# Side-chain recognition between an antibody Fv and a DUF721 protein

The target was a DUF721 domain-containing protein from the Parcubacteria group, possibly just one domain of it. Its binding site was almost entirely helical, mixing nonpolar side chains with glutamates and arginines.

Target sequence: MFQDIKSILRRSLRQKGIDQAVVAAQVVEAFRTVVGELLGPRVAASLRQVALKGDTLQVSAGSSALAAELSMRQTAILQALSERFPGSYFRLKIFG

Starting Fv: VH: EVQLVQSGAEVKKPGESLKISCKGSGYTFTKHMVGWVRQMPGKGLEWMGYIYARYNLIRYSEKFKVQVTISADKSISTAYLQWSSLKASDTAMYYCARLVKERRFNYFIDVWGQGTLVTVSS VL: DIVMTQTPLSLSVTPGQPASISCRSSQSLQYGDDYTFLHWYLQKPGQSPQLLIYEVSTRASGVPDRFSGSGSGTDFTLKISRVEAEDVGVYYCMQSFDYPLTFGQGTKVEIK

The two are predicted to dock like this:
């Protein structure tokens, strides 16, 4: 039905020989793209750190205003991200 | 042909409610954001906010955040702008606008509605 | 909000002569080296605005080549090489780098 990111990583390695770090980088780049498309290039440019840990995107926001904006719109962001990775489920954890 | 067709001009009194519409045709409505732009009489253009119906993402300019409500009905490809209680200062031309990009993030307006004149007077 | 400042606010031009409109932003409109979020619109008398130039210098479909855009960072220019009667109206720059989208005040172009 849906797949957690752990399942996606295992499938990618079996099918294509791609390691976990490559898949994680692809998800991080897609996240930055989605943020830029939905919230604008200024917001995308302001993201400091973005990492994928398990199924969770961990984002260092750099300001409380940016953190609030990401939190308020996280459902839309995660929906758009999942469209780029069918069957995947992501969570968002925002630092600071 | 891509078109945005807006509802007709309105004459209202202060305190009345109003909902104006913007129907998109000639494209997949949910694939594009629809924005609203105000032009007060004799003045320039002001961004009010947008809706991205695919994601139910609505974003307002802070100036308009409590003054209006933006919504859409995907089944009829229509975006809406509404006021619960109009003021004389709401007298303006209101345009809907389709946002597009050709390159990553670089949104611009390619199609404008014909405008809806809203007049609010005693 | 990013403030967009246009100069001049009004311009009276002899037909066939060039016109130049400046737009300055309060912050850079560039993302990386390649992306600049500055667009130009024309509102002819009694009409809706229409797209003229997007991404600084790319003319929209059907826009004559007498219109050109240039600039980078915070400083942008729209030029009309030979103004014609159909070019009258109000020209607006707009930025799409940061939310909310903001327009310049407009430059009214008239024929003398």
């Amino acid at each position: 039905m849906f797949q957690d990111i752990k399942s996606i990583l295992r499938r990618s390695l079996r099918q294509k020989g791609i390691d976990q770090a490559v898949v994680a980088a692809q998800v991080v780049e897609a996240f930055r793209t989605v943020v830029g498309e939905l919230l604008g290039p200024r917001v995308a440019a302001s993201l400091r750190q973005v990492a994928l840990k398990g199924d969770t995107l961990q984002v260092s926001a750099g300001s409380s205003a940016l953190a609030a904006e990401l939190s308020m719109r996280q459902t839309a962001i995660l929906q758009a991200l999942s469209e780029r990775f069918p069957g995947s489920y992501f969570r968002l954890k925002i630092f600071g | 042909e891509v078109q945005l067709v807006q509802s007709g001009a309105e004459v209202k009194k202060p305190g009345e409610s109003l909902k104006i519409s913007c129907k998109g045709s000639g494209y997949t409505f949910t694939k594009h954001m629809v924005g609203w732009v105000r032009q007060m009489p004799g003045k320039g253009l002001e961004w009010m906010g947008y809706i991205y119906a695919r994601y139910n993402l609505i974003r307002y300019s802070e100036k308009f955040k409590v003054q209006v409500t933006i919504s859409a009905d995907k089944s009829i490809s229509t975006a809406y702008l509404q006021w619960s209680s109009l003021k004389a200062s709401d007298t303006a031309m209101y345009y809907c606008a389709r946002l597009v990009k050709e390159r990553r993030f670089n949104y611009f307006i390619d199609v404008w509605g014909q405008g809806t004149l809203v007049t609010v007077s005693s | 909000d990013i403030v967009m400042t246009q100069t001049p606010l009004s311009l009276s031009v002899t037909p066939g002569q060039p016109a130049s409109i400046s737009c300055r932003s309060s912050q850079s409109l560039q993302y990386g080296d390649d992306y600049t979020f500055l667009h130009w619109y024309l509102q002819k008398p009694g009409q809706s605005p229409q797209l003229l130039i997007y991404e600084v210098s790319t003319r929209a479909s059907g826009v004559p080549d007498r219109f050109s855009g240039s600039g980078s960072g915070t400083d942008f220019t729209l030029k009309i090489s030979r103004v014609e009667a159909e070019d009258v109206g109000v020209y607006y720059c707009m930025q799409s780098f940061d939310y909310p989208l903001t327009f310049g005040q407009g430059t009214k172009v008239e024929i003398k």

All structures and changes in binding described here were predicted, not measured. Numbering runs sequentially along each chain rather than following an antibody scheme. Binder residues are marked heavy or light, and unmarked residues belong to the target.

## 1. Heavy K101L/E102K

Heavy K101L/E102K, in CDR-H3, ranked about level with the starting design, which remained the baseline. Heavy K101 had rested against E37 and formed a salt bridge with it, whereas leucine found no lasting partner. Heavy position 102 had none before or after. The Fv also adopted a different pose, so the tie said little about the bridge itself.

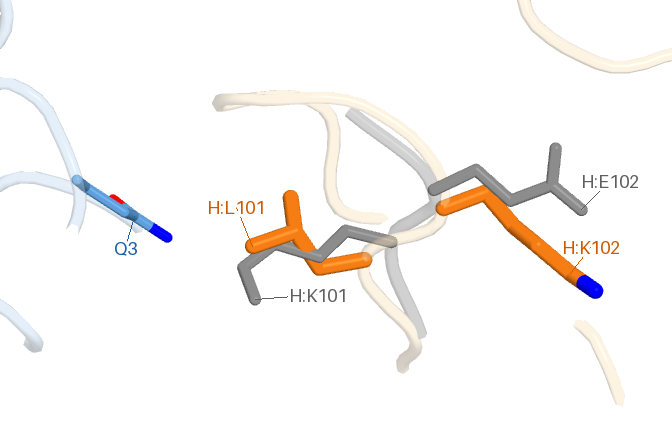
Heavy K101L/E102K near target Q3, with the old binder laid onto the new pose; old side chains are gray, new ones orange and target residues blue. Throughout, dashed lines are the polar contacts of just the one model drawn; the text follows the consensus of the predictions, so the two can differ.

## 2. Heavy K101R

Heavy K101R scored below the baseline. Arginine preserved the charge that had paired with E37, but the complex could not be modelled reliably. Its broad, flat tip may have fitted less well than lysine's compact amine, although no contacts were available to confirm this.

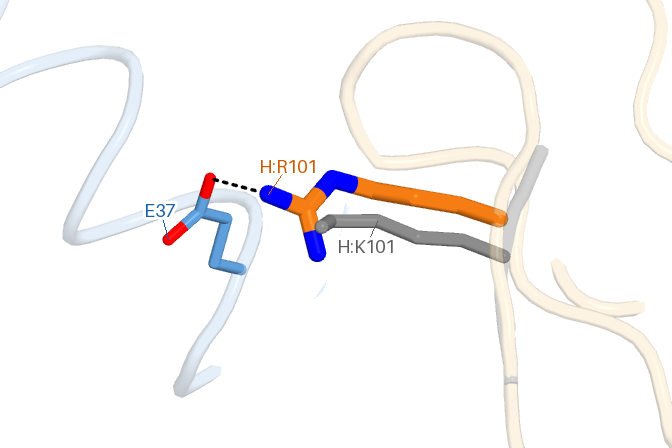
Heavy K101R beside target E37.

## 3. Heavy R104Y and light D98W

Heavy R104Y with light D98W was computed to be strongly unfavorable. In CDR-H3, heavy R104 had made a salt bridge to E29 and a hydrogen bond to T33. In CDR-L3, light D98 had paired with R42. The variant had no dependable pose, but replacing both charged partners with neutral rings was a plausible cause, with neither change's share known.

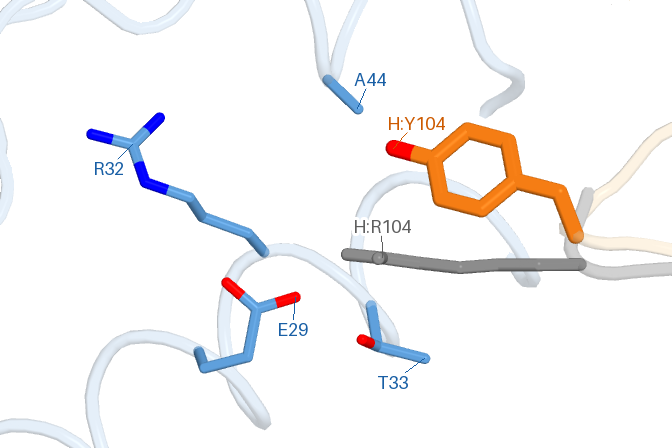
Heavy R104Y laid onto the earlier pose, with target E29, R32, T33 and A44.

## 4. Heavy V100L

Heavy V100L left the modelled interaction essentially unchanged and was not kept. Neither side chain at this CDR-H3 position steadily touched the target. Elsewhere, heavy M33 left L38 and heavy K101 came near the like-charged R84, with no evident net cost.

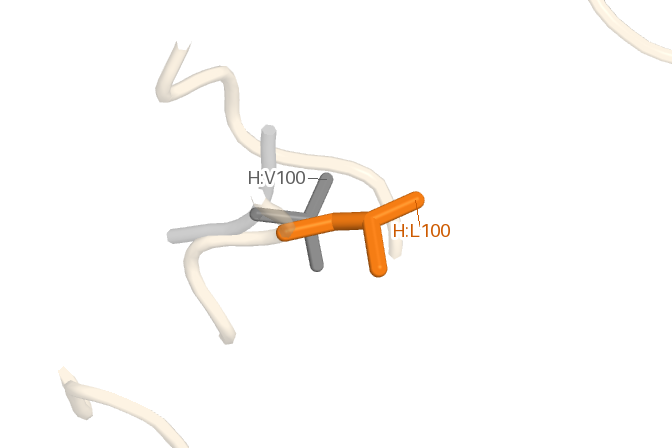
Heavy V100L, with no target residue close enough to draw.

## 5. Heavy R54N/F105T

Heavy R54N/F105T came out behind in the prediction. Heavy R54, in CDR-H2, had offered a salt bridge to E83 and a backbone hydrogen bond to Q79. The ring of heavy F105, in CDR-H3, had spread across T33, G36, E37, P41 and A44. Asparagine lacked the charge and threonine the breadth, so either could have been responsible. The new pose was too uncertain to interpret.

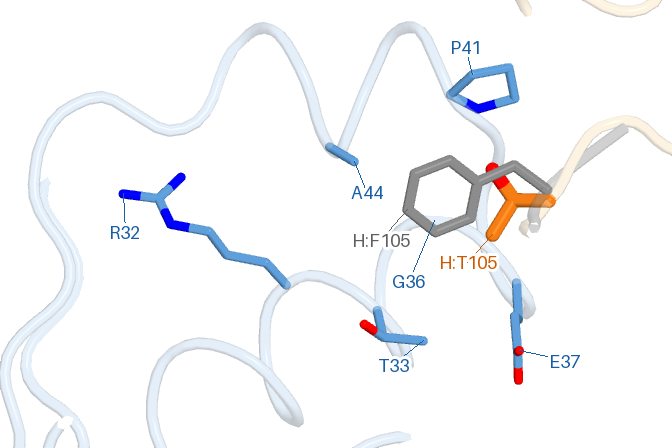
Heavy F105T laid onto the earlier pose, among target T33, G36, E37, P41 and A44.

## 6. Heavy Y52I/L57K

Heavy Y52I/L57K, in CDR-H2, ranked lower than the baseline. Both original residues had leaned on L38, and heavy L57 also met R73 and A76. No trustworthy pose emerged. Lysine may have been ill suited to a largely nonpolar patch beside the positive R73, but the loss of the tyrosine ring could also have mattered.

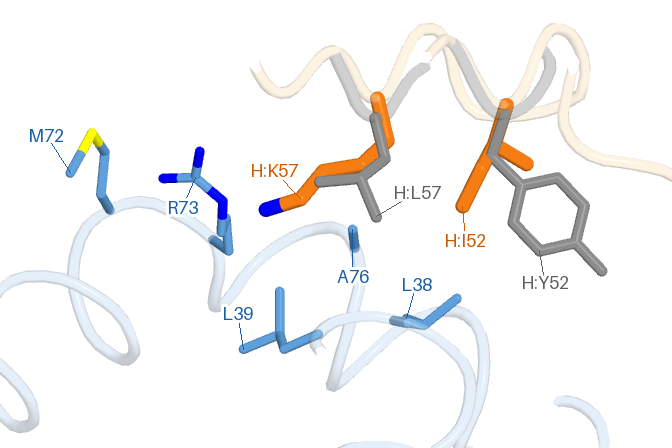
Heavy Y52I/L57K laid onto the earlier pose, near target L38, L39, R73 and A76.

## 7. Heavy R54L/L57W

Heavy R54L/L57W scored above the starting design and became the baseline. Heavy L54 only grazed E83, giving up the salt bridge and the hydrogen bond to Q79. Heavy W57 retained L38 and A76, left R73, and reached V34, E37 and A80. Meanwhile, heavy M33 shifted from L38 to E37, and heavy Y52 and Y55 also withdrew from L38. Wider coverage by the indole may have outweighed these losses, although the two changes were not tested separately.

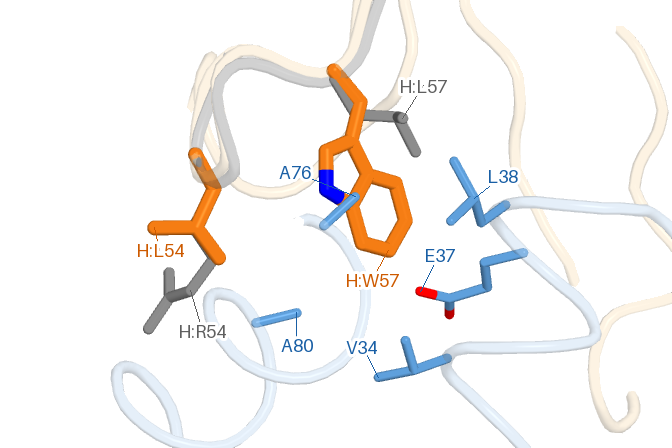
Heavy R54L/L57W with target V34, E37, L38, A76 and A80, the old binder laid onto the new pose.

## 8. Light F97L

With light F97L, the modelled interaction got weaker. This CDR-L3 phenylalanine had lain against P41 and R42, its backbone hydrogen-bonded to that of R42. Aromatic faces commonly pair well with proline rings, which might explain why leucine was a poor substitute. The variant itself could not be placed with confidence.

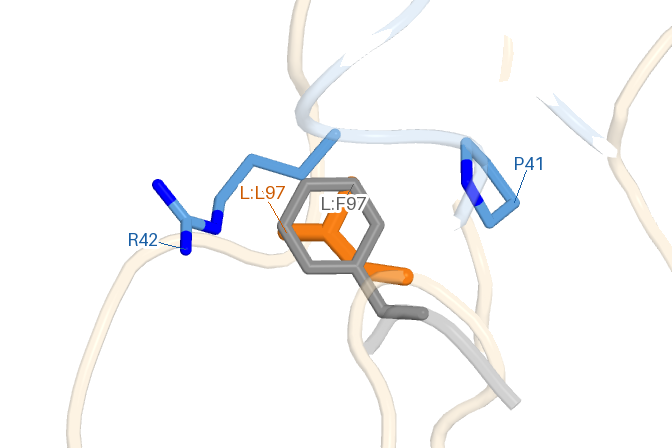
Light F97L beside target P41 and R42.

## 9. Heavy M33K

Heavy M33K, in CDR-H1, came out far ahead in the prediction and was carried forward. Methionine had simply rested against E37, whereas lysine hydrogen-bonded to its backbone. E37 lay near the end of a helix, where exposed carbonyl oxygens often welcome a positive donor, and this probably contributed to the gain.

The surrounding packing also rearranged. Heavy Y52 and Y55 returned to L38, and heavy W57 exchanged V34, E37 and A80 for L39. The benefit came from one change, but perhaps through several interactions.

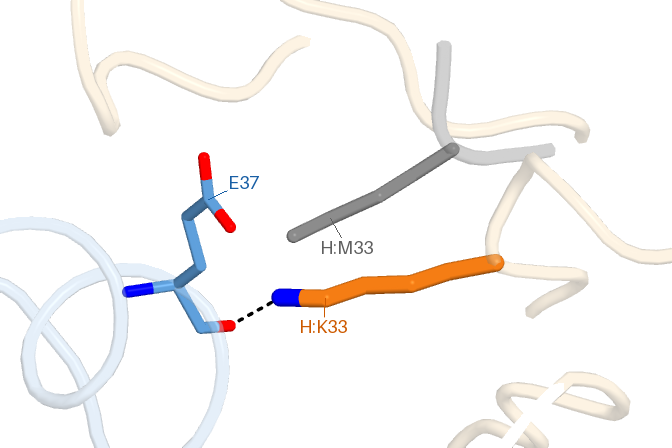
Heavy M33K beside target E37.

## 10. Heavy W57D

Heavy W57D scored about the same as the baseline, so tryptophan stayed. Its packing against L38, L39, R73 and A76 gave way to a salt bridge between aspartate and R73. Heavy L54 gained a backbone hydrogen bond to Q79, and heavy R59 moved against R73 despite their like charges. Charge pairing apparently could stand in for broad packing at this position.

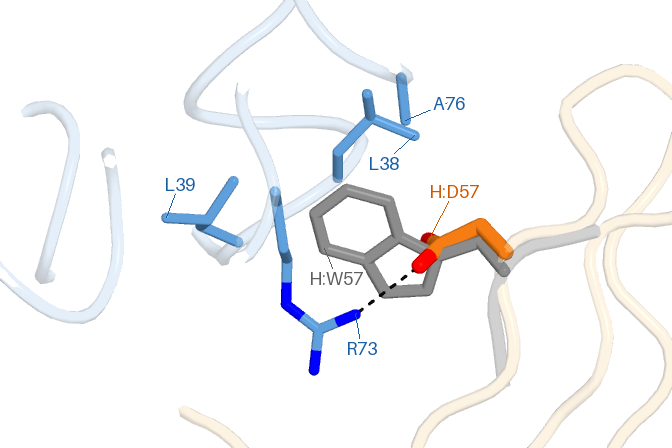
Heavy W57D among target L38, L39, R73 and A76.

## 11. Heavy L54R and light F97Y

Heavy L54R with light F97Y was computed to be favorable, and both changes entered the baseline. Where leucine had only brushed Q79 and E83, the restored arginine again formed a salt bridge to E83. Light Y97 reproduced phenylalanine's contacts with P41 and R42, while heavy Y55 lost touch with L38. The recovered bridge was the more visible explanation, but a contribution from the tyrosine could not be excluded.

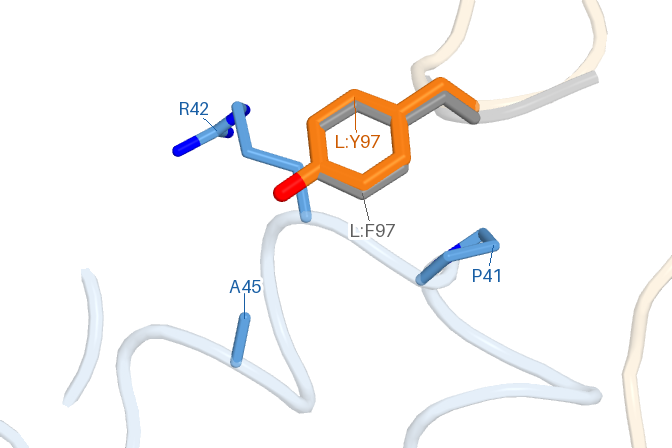
Light F97Y with target P41, R42 and A45.

## 12. Heavy R104P and light Y97F

Heavy R104P with light Y97F ranked far lower than the baseline. Proline lost the salt bridge to E29 and the hydrogen bond to T33, which it now scarcely reached, and neighboring heavy F105 lost A44. Light F97 kept the tyrosine's contacts. This pattern pointed toward the proline, which removed a charge and may have constrained CDR-H3, though its effect was not isolated.

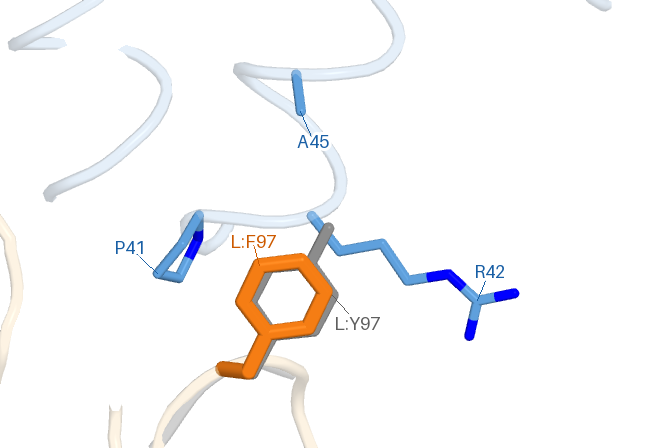
Light Y97F with target P41, R42 and A45.

## 13. Heavy K33R and light F37I

The modelled interaction became much weaker with heavy K33R and light F37I. Arginine kept the hydrogen bond to the E37 backbone and added a salt bridge, while isoleucine, in CDR-L1, still touched P41. Heavy W57 and Y107 also gained contacts with E37. However, heavy Y52 left L38, heavy Y55 left Q79, and heavy W57 lost a hydrogen bond to the L38 backbone. Disturbance of CDR-H2 or removal of the ring beside P41 may have cost more than the new bridge supplied.

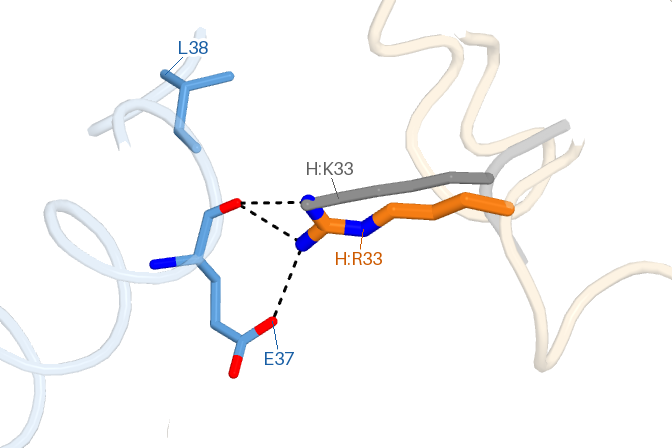
Heavy K33R beside target E37 and L38.

## 14. Light F37Y/D98W

Light F37Y/D98W scored far below the baseline. Tyrosine maintained the contact with P41, while tryptophan lay against R42 and V43 without aspartate's salt bridge. Light Q27 gained a hydrogen bond to R42, but heavy R104 lost its bond to T33, heavy Y55 left Q79, and light Y31 left A44. Both designs containing light D98W had thus fallen far behind, suggesting that R42 preferred an acidic partner, although each carried a second change.

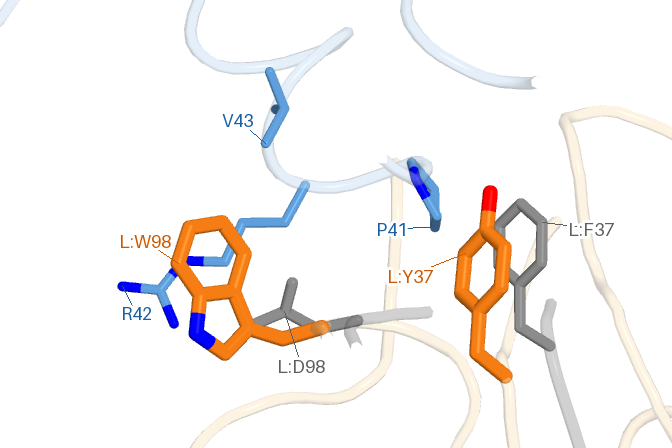
Light F37Y/D98W with target P41, R42 and V43.

## 15. Heavy K33M/Y55M

Heavy K33M/Y55M was computed to be highly unfavorable. Heavy M33 made only glancing contact with E37, losing the backbone hydrogen bond. Heavy M55 still covered Q79, A80 and E83 but lacked tyrosine's hydrogen bond to E83. Heavy Y52 left L38, and heavy W57 shifted toward E37 and A80, giving up L39 and its bond to L38. Design 9 suggested that losing lysine explained much of the decline, leaving the tyrosine's share uncertain.

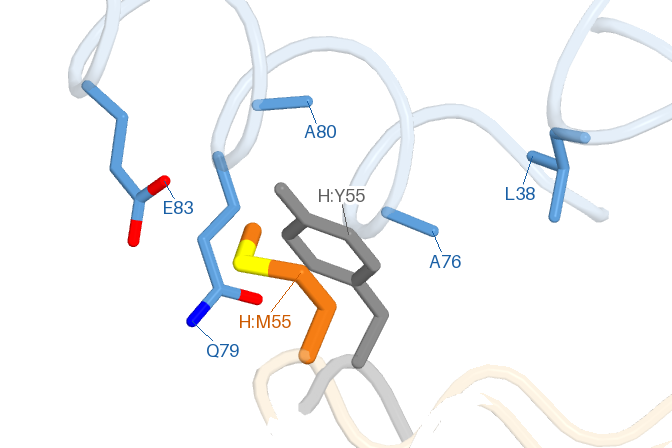
Heavy Y55M among target L38, A76, Q79, A80 and E83.

## 16. Heavy F105A and light Y97A

Heavy F105A with light Y97A came out far behind in the prediction. Of the broad patch under heavy F105, alanine reached only G36. Light A97 preserved the backbone hydrogen bond with R42 but lost the packing against P41 and R42. CDR-H2 also rearranged, and heavy Y55 lost its hydrogen bond to E83. Stripping both rings from around P41 probably caused the decline, in unknown proportions.

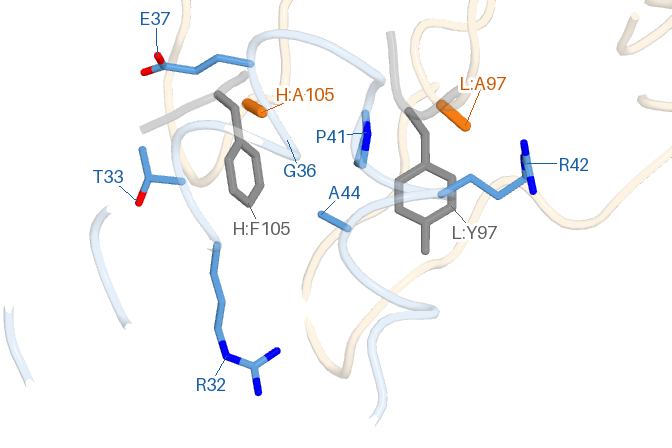
Heavy F105A and light Y97A with target T33, G36, E37, P41, R42 and A44.

## What the target asked of a binder

Design 11 was the best overall and ranked far higher than the start, with a confidently predicted interface. It carried heavy M33K/L57W and light F97Y, heavy R54 having been restored.

Final Fv: VH: EVQLVQSGAEVKKPGESLKISCKGSGYTFTKHKVGWVRQMPGKGLEWMGYIYARYNWIRYSEKFKVQVTISADKSISTAYLQWSSLKASDTAMYYCARLVKERRFNYFIDVWGQGTLVTVSS VL: DIVMTQTPLSLSVTPGQPASISCRSSQSLQYGDDYTFLHWYLQKPGQSPQLLIYEVSTRASGVPDRFSGSGSGTDFTLKISRVEAEDVGVYYCMQSYDYPLTFGQGTKVEIK

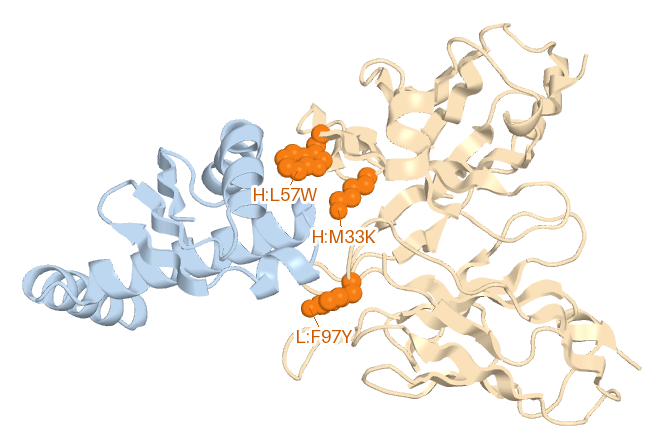
The final complex, with the target pale blue, the binder pale orange, and heavy M33K/L57W and light F97Y as orange spheres.

The predictions most clearly favored lysine at heavy 33, donating a hydrogen bond to the E37 backbone. They also favored aromatic rings around P41, with phenylalanine preferred to leucine at light 97 and tyrosine serving there in the best design. Support for rings at heavy 105 and light 37 came only from paired changes. Heavy 57 accepted either tryptophan, covering L38, L39 and A76, or aspartate, pairing with R73.

Paired changes likewise suggested keeping complementary charges, with heavy R54 facing E83, heavy R104 facing E29 and light D98 facing R42. More tentatively, they supported tyrosine at heavy 55 as a hydrogen-bond donor to E83.

The predictions generally disfavored designs that removed these charges, shrank the rings around P41 or put lysine at heavy 57. Arginine was not a safe substitute for lysine, ranking lower at heavy 101 and, alongside another change, far lower at heavy 33. The favored binder combined aromatic coverage of the helical surface with polar side chains suited to their partners in shape as well as charge.